Recognition of dynein axonemal light chain 1 by a nanobody

Dynein axonemal light chain 1 is a leucine-rich repeat protein of the motor that drives cilia and flagella. The site addressed here was a short strand and its neighbouring loops and helices, where acidic and hydrophobic side chains lay close together. All structures and binding effects described are model predictions, and experiments might show otherwise.

Target sequence: MQEAVGDTLEELWISYNFIEKLKGIQCMKNLKVLYMSNNLVKDWGEFVRLADLPCLADLVFVGNPLEEKHSAEGTWMDEACKRLPNLKKLDGKGEENTD

Starting nanobody: EVQLVESGGGLVQAGGSLRLFCAASGFTVSNYLIAWLRQAPGKRREWVADIFFFGLTYYADSVKDRFTISRDNAKNTVSLQMNSLKPEDTAIYFCARTPPKRIEVGRHDVEQYPYWGQGTQVTVSS

Here is the predicted structure of the unmutated complex.
């Protein structure tokens, strides 16, 4: 995607949509807050694209099929934080989630 | 130098169709949530439809299934196809853009759109 959403964007609230793929999101170089609950992202291959966002600190992802699967197994927070180690908040939980 | 220029308005009989165009300059339309807003005589401006990255489009209930928003990235334009027009669709139609730092998809209100064009008049006679 060559015409990515501009590099000025810092907050994106896109919860309750039908997003399956995150190709192109890496162009949001200044994005700090991404609220994307209740979309249709279902595999780690798409999720790890968020690691290309250098400023991302606050993510809401609850309600995506990927999250629902791994929450049912009790592994969501650990597996997501492993892939996004610079995140400050995930689904409303801060750095205290280091156990 | 952000500019939005609307065109394509006019007088049309109820049941007819019009296509509105929004030409943008000073920014790339695909980088923003772009909306059509409208203001009927004596009424507040209201949100009609918007379009964003990821193929996301939304419509007010009053226009759903009659209006179609689309984007032409090569021409840097957004358009609104309006079918089955009703007298209550009579309004000045504005093309609008979100601020540069924050976008909320699904908010569906005029307060999110601080940048507007001058508007184009649509008049639907009964």
């Amino acid at each position: 995607m060559q015409e990515a959403v501009g590099d000025t964007l810092e907050e994106l609230w896109i919860s309750y949509n039908f997003i399956e793929k995150l190709k192109g999101i890496q162009c949001m170089k200044n994005l700090k807050v991404l609220y994307m609950s209740n979309n249709l992202v279902k595999d780690w291959g798409e999720f790890v694209r968020l690691a290309d966002l250098p400023c991302l600190a606050d993510l809401v992802f609850v309600g995506n099929p990927l999250e629902e699967k791994h929450s049912a197994e009790g592994t969501w927070m650990d597996e997501a934080c492993k892939r996004l180690p610079n995140l400050k908040k995930l689904d409303g939980k801060g750095e205290e989630n280091t156990d | 130098e952000v500019q939005l220029v609307e065109s394509g308005g006019g007088l049309v009989q109820a049941g007819g169709s019009l296509r509105l165009f929004c030409a943008a300059s000073g920014f790339t339309v695909s980088n923003y949530l772009i909306a059509w807003l409208r203001q009927a005589p004596g009424k507040r401006r209201e949100w009609v439809a918007d379009i964003f990255f990821f193929g996301l489009t939304y419509y007010a209930d009053s226009v759903k299934d009659r209006f179609t928003i689309s984007r032409d990235n090569a021409k840097n334009t957004v358009s609104l196809q309006m079918n089955s027009l009703k007298p209550e669709d009579t309004a000045i139609y504005f093309c609008a853009r979100t601020p540069p730092k924050r976008i909320e998809v699904g908010r569906h209100d005029v307060e999110q759109y601080p940048y507007w064009g001058q508007g184009t008049q649509v008049t639907v006679s009964s």

Residues are numbered sequentially along each chain, without an antibody scheme. At the outset, K101, I103 and V105 of the binder's CDR3 made backbone hydrogen bonds with target E10, E11 and W13, while CDR2 rested against target L12, I14, N17, I19 and G24. Each mutant was made from the best design so far, the incumbent, and compared with it.

Adding I103Y to the binder was predicted to weaken binding. The isoleucine had lain against target L9 and L12, with backbone hydrogen bonds to E11 and W13. Tyrosine kept the leucine contacts but lost the bond to E11, suggesting that its larger ring disturbed the backbone pairing.

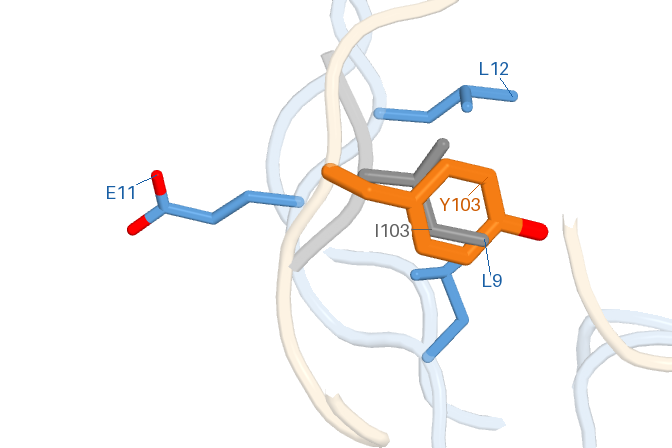
I103Y is shown beside target L9, E11 and L12, with the old side chain gray, the new one orange and target residues blue. The close-ups each come from a single predicted structure, whose polar contacts are dashed; the discussion ignores those that don't recur across predictions.

The pair R102L and E104F was evaluated next, and the mutant was modelled as a far looser binder than the incumbent. Both original residues had touched target W13, and the arginine had formed a salt bridge with E11. With hydrophobic replacements no reliable binding arrangement emerged, and neither mutation could be blamed separately.

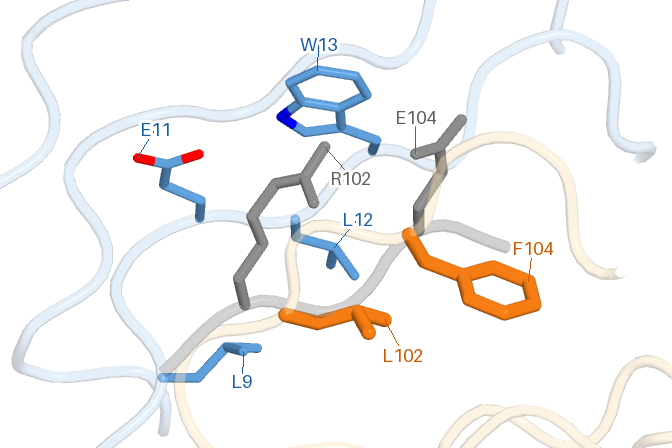
R102L and E104F are overlaid on the incumbent's pose near target E11 and W13.

Relative to the incumbent, S30G was expected to bind about equally well. Neither serine nor glycine at this CDR1 position made lasting contact with the target, so there was apparently little to lose. Serine was retained.

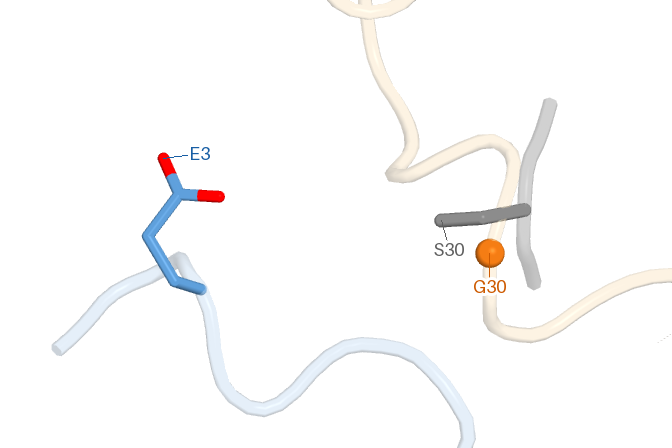
S30G is shown with target E3.

Introducing E104G was predicted to make binding far weaker. The glutamate had rested against target W13, and the mutant could not be placed with confidence. Glycine has no side chain to cover an indole ring and also makes a backbone more flexible; either effect could have unsettled CDR3.

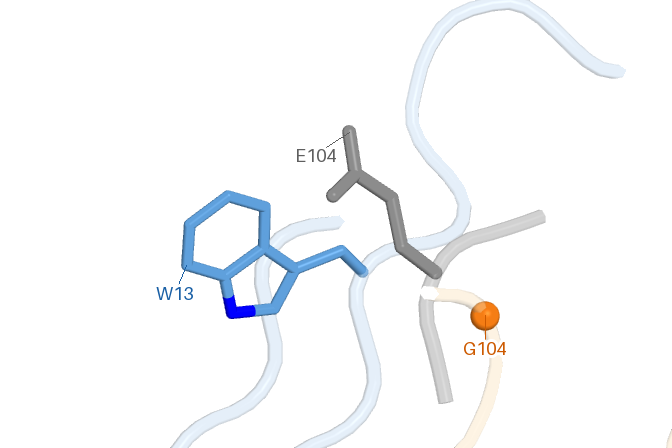
E104G is overlaid on the incumbent's pose beside target W13.

Evaluation of I103D gave a mutant computed to bind much more loosely than the incumbent, with no dependable pose. Aspartate would have brought a charge against target L9 and L12, and the cost of stripping water from a carboxylate there was a likely cause.

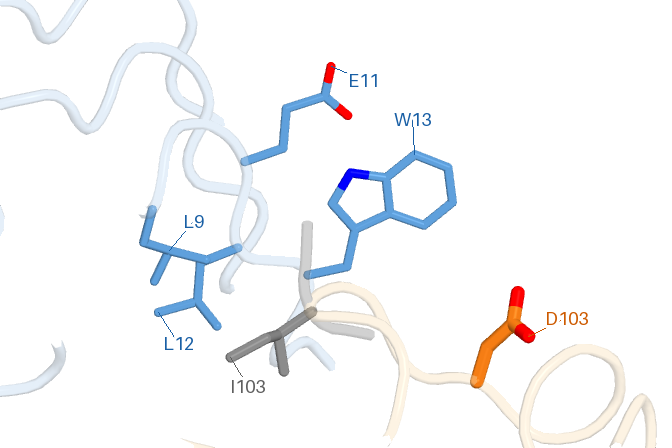
I103D is overlaid on the incumbent's pose near target L9, E11, L12 and W13.

Compared with the incumbent, the mutant carrying F53M and V110T was predicted to bind better. In CDR2, phenylalanine had contacted target G24, whereas methionine reached M28 as well, perhaps because its flexible chain followed the surface more closely. Binder position 110 had no persistent contact before or after. The contacts pointed to F53M, although it was not tested alone, and both mutations passed into the new incumbent.

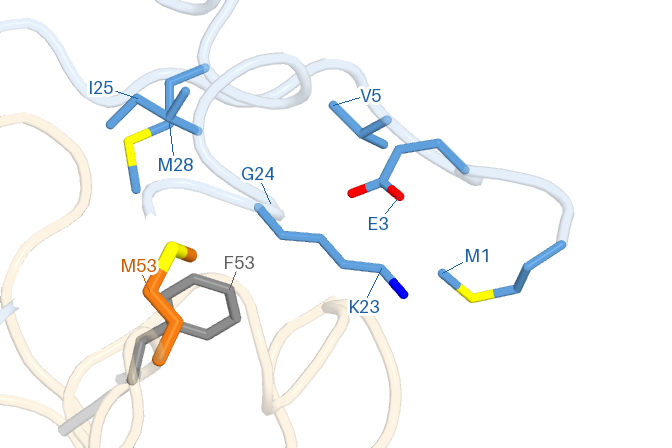
F53M is shown with target G24, I25 and M28.

Adding M53S was expected to weaken binding greatly. Serine lost target G24 and only grazed M28, and the neighbouring binder residue F54 lost its contact with target I14. A short, polar side chain seemed unable to fill the space that methionine had occupied.

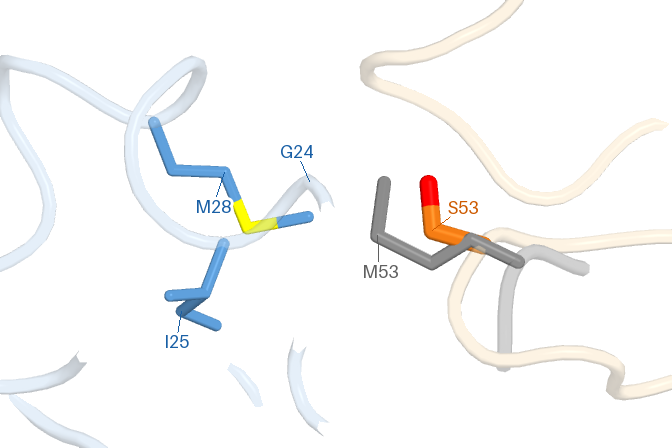
M53S is shown with target G24, I25 and M28.

When R102K was evaluated, the modelled binding was about as tight as the incumbent's. In this incumbent the arginine lay against target E11 and W13 without its earlier salt bridge, and lysine made the same contacts. Either long, positive side chain appeared to serve, and arginine stayed.

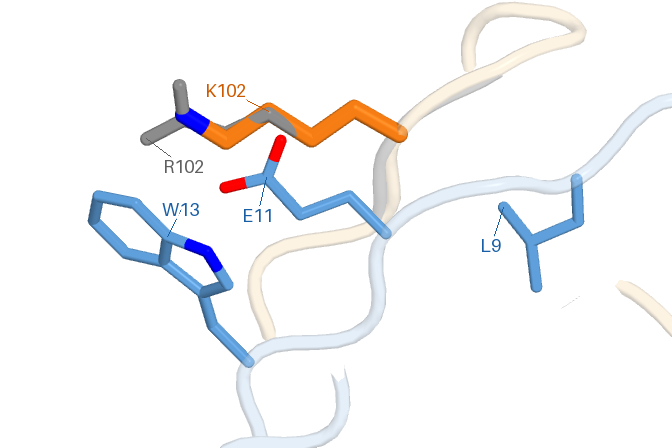
R102K is shown with target L9, E11 and W13.

Relative to the incumbent, L56I with K101G was predicted to bind far worse. Isoleucine preserved the leucine's contacts with target N17 and I19. Glycine kept the backbone bonds to target E10 and E11 but gave up the lysine's packing and salt bridge with E10. That loss was the more evident explanation, though the mutations were not separated.

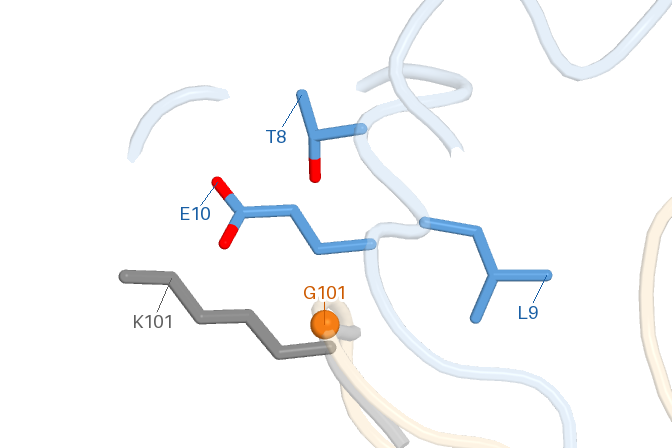
K101G is shown with target T8, L9 and E10.

Introducing M53V and E104M together was computed to make binding much weaker. The shorter, branched valine no longer held target G24 or M28. Methionine at 104 still met target W13, but binder R102 lost its contact with that ring. Either loss could have mattered, and a contact gained between binder N31 and target V5 did not compensate.

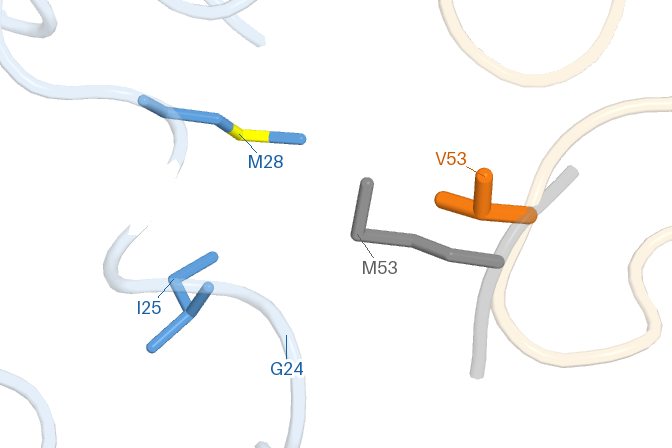
M53V is shown with target G24, I25 and M28.

The next mutant combined K101L and V105F, and was predicted to be a far looser binder than the incumbent. Its placement on the target was uncertain. Leucine could not reproduce the salt bridge with target E10, and phenylalanine may have been too bulky where valine had met I14, but their separate effects remained unknown.

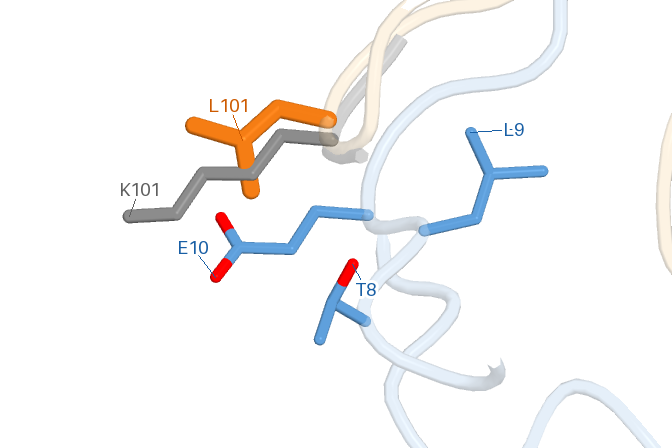
K101L is shown with target T8, L9 and E10.

Against the incumbent, N31R with R102G was expected to bind far worse. Binder N31 had only brushed target C27 and M28, whereas R102 had lain along E11 and W13. Removing that side chain was a plausible cause, but the mutant had no well-defined pose, and harm from the new arginine in CDR1 could not be excluded.

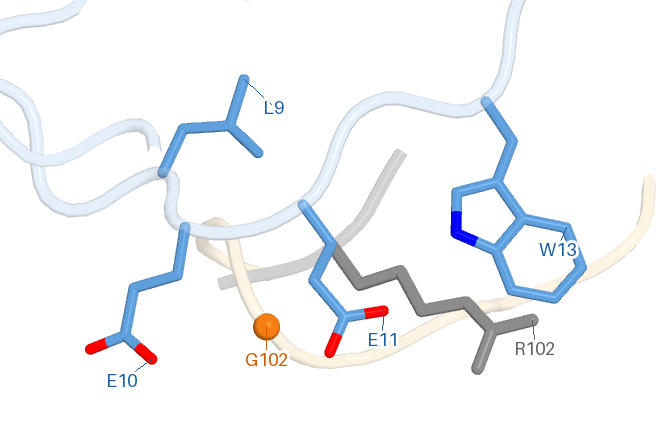
R102G is overlaid on the incumbent's pose near target E11 and W13.

Adding F54V to the binder was predicted to weaken binding severely. The phenylalanine had occupied a hydrophobic patch formed by target I14, I19, L22 and I25. With valine the nanobody shifted, leaving that residue in marginal contact with target E3. Binder M53 moved from target G24 to V5, and binder P100 lost its backbone bond with target L9. The large ring thus appeared to anchor the orientation of the whole binder.

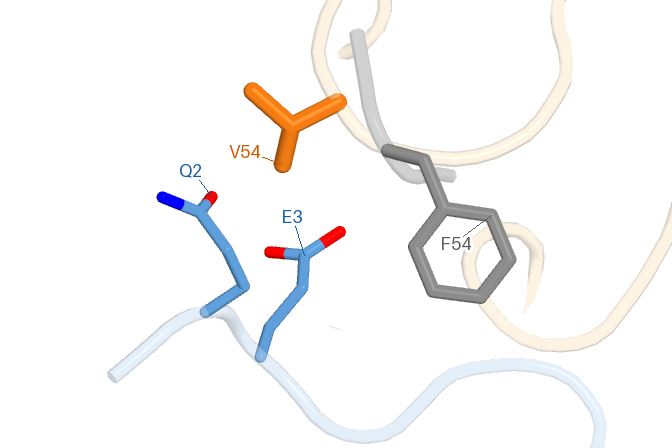
F54V is shown with target Q2 and E3, with the old binder overlaid on the new pose.

N31D and R102L were evaluated together, and the mutant was modelled as a looser binder than the incumbent. Aspartate came against target V5, and leucine preserved the arginine's contacts with E11 and W13, although it offered no positive charge to the glutamate. Elsewhere, binder M53 lost touch with target G24.

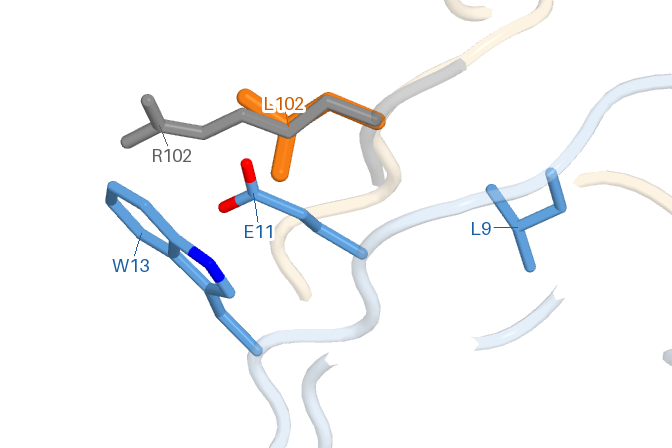
R102L is shown with target L9, E11 and W13.

Relative to the incumbent, N31D alone was predicted to bind better, and it was carried forward. The residue exchanged its glancing contact with target C27 and M28 for packing against V5. Binder G26 gained a backbone hydrogen bond with target E3, while binder T28 and Y32 bonded to target Q2 and E3, respectively. The benefit seemed to come from a broader fit between CDR1 and the target's N-terminus. The comparison also identified R102L as the harmful mutation in the preceding mutant.

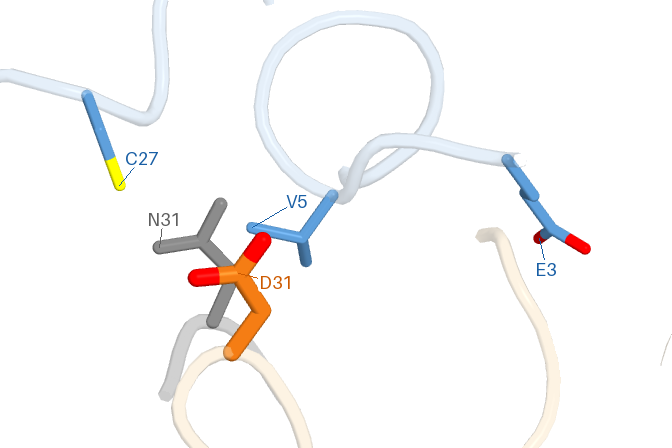
N31D is shown with target E3, V5 and C27.

Adding T57I was expected to tighten binding, and this mutant became the incumbent. Neither threonine nor isoleucine engaged the target steadily, but the flanking binder residues L56 and Y58 gained contact with target F18, while binder K101 lost its salt bridge with target E10. Isoleucine may have acted indirectly by adjusting the shape of CDR2.

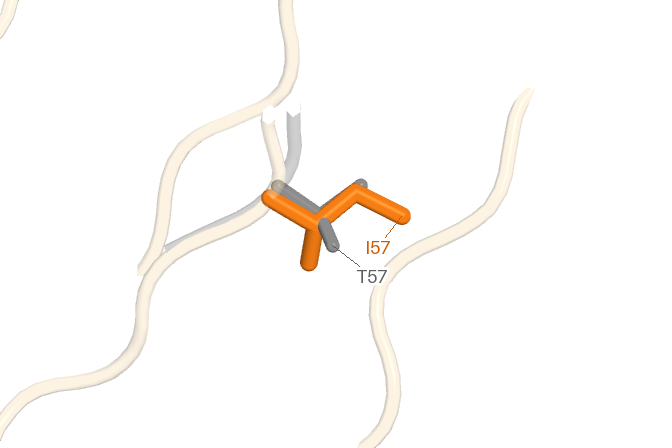
T57I is shown with no target residue close enough to be drawn.

Evaluation of I103V with E104F gave a mutant computed to bind far more loosely than the incumbent. Valine still met target L9 and L12 and kept the backbone bonds, and phenylalanine still met W13, so the local contacts did not explain the result. Farther away, binder G26 and Y32 lost their hydrogen bonds to target E3, and Y32 its bond to the V5 backbone. A new bond from Y32 to target T8 and the return of the binder's K101 salt bridge did not make up the difference.

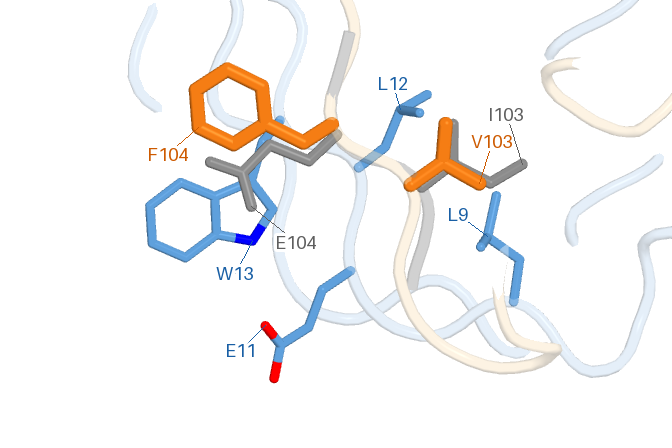
I103V and E104F are shown with target L9, E11, L12 and W13.

Compared with the incumbent, K101R with I103F was predicted to bind much worse. Both positions kept their backbone bonds, but arginine lost the packing against target E10, and phenylalanine touched L12 without L9. Binder G26 and Y32 also parted from target E3, and binder L56 from target F18. Conserving charge and hydrophobicity was apparently insufficient when the shapes changed, though neither mutation was isolated.

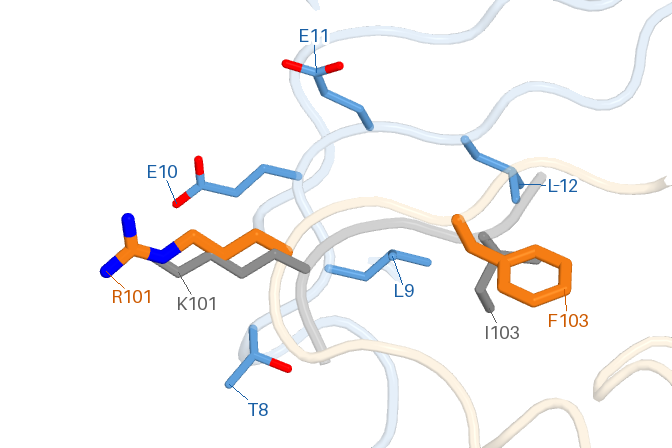
K101R and I103F are shown with target L9, E10, E11 and L12.

Introducing R102K and I103P was expected to make binding far weaker, and no trustworthy pose was obtained. Because R102K alone had been neutral in an earlier incumbent, proline was the likelier cause. It lacks the amide hydrogen used in strand pairing and constrains the backbone, here at the point where isoleucine had bonded to target E11 and W13.

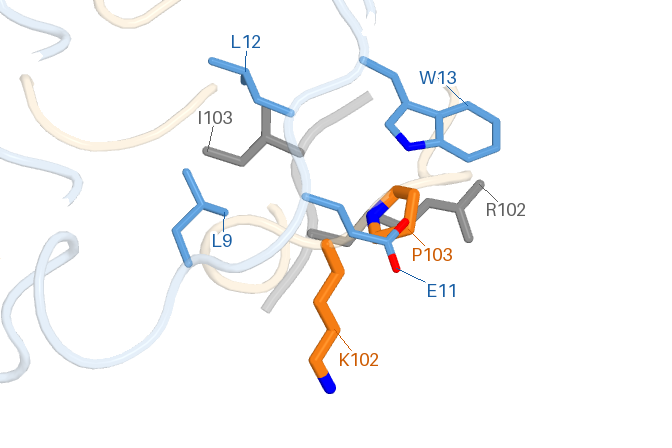
R102K and I103P are overlaid on the incumbent's pose near target L9, E11, L12 and W13.

The best design overall carried N31D, F53M, T57I and V110T. It was predicted to bind far better than the starting nanobody, through a confidently modelled interface.

Final nanobody: EVQLVESGGGLVQAGGSLRLFCAASGFTVSDYLIAWLRQAPGKRREWVADIFMFGLIYYADSVKDRFTISRDNAKNTVSLQMNSLKPEDTAIYFCARTPPKRIEVGRHDTEQYPYWGQGTQVTVSS

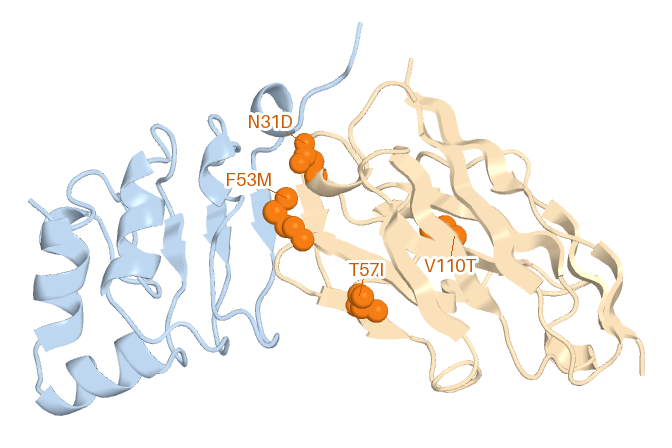
The whole final complex is shown with the target pale blue, the binder pale orange and the side chains that differ from the start as orange spheres.

The predictions favored a binder whose CDR3 paired its backbone with target L9 through W13 and presented closely fitting side chains along that stretch. Isoleucine at 103 suited target L9 and L12, and arginine or lysine at 102 suited E11 and W13. Glutamate at 104 rested on target W13 and could not be reduced to glycine. Lysine at 101 and valine at 105 were best retained, although the evidence came only from paired mutations.

In CDR2, the predictions favored phenylalanine at 54 for the hydrophobic patch, methionine at 53 to span target G24 and M28, and isoleucine at 57, with L56 and Y58 lying against target F18. In CDR1 they favored aspartate at 31, accompanied by hydrogen bonds from nearby residues to target Q2 and E3. The changes to avoid were smaller side chains at binder positions 53 and 54, loss of the positive side chain at 102, glycine along the paired stretch of CDR3, and a negative charge, aromatic ring or proline at 103.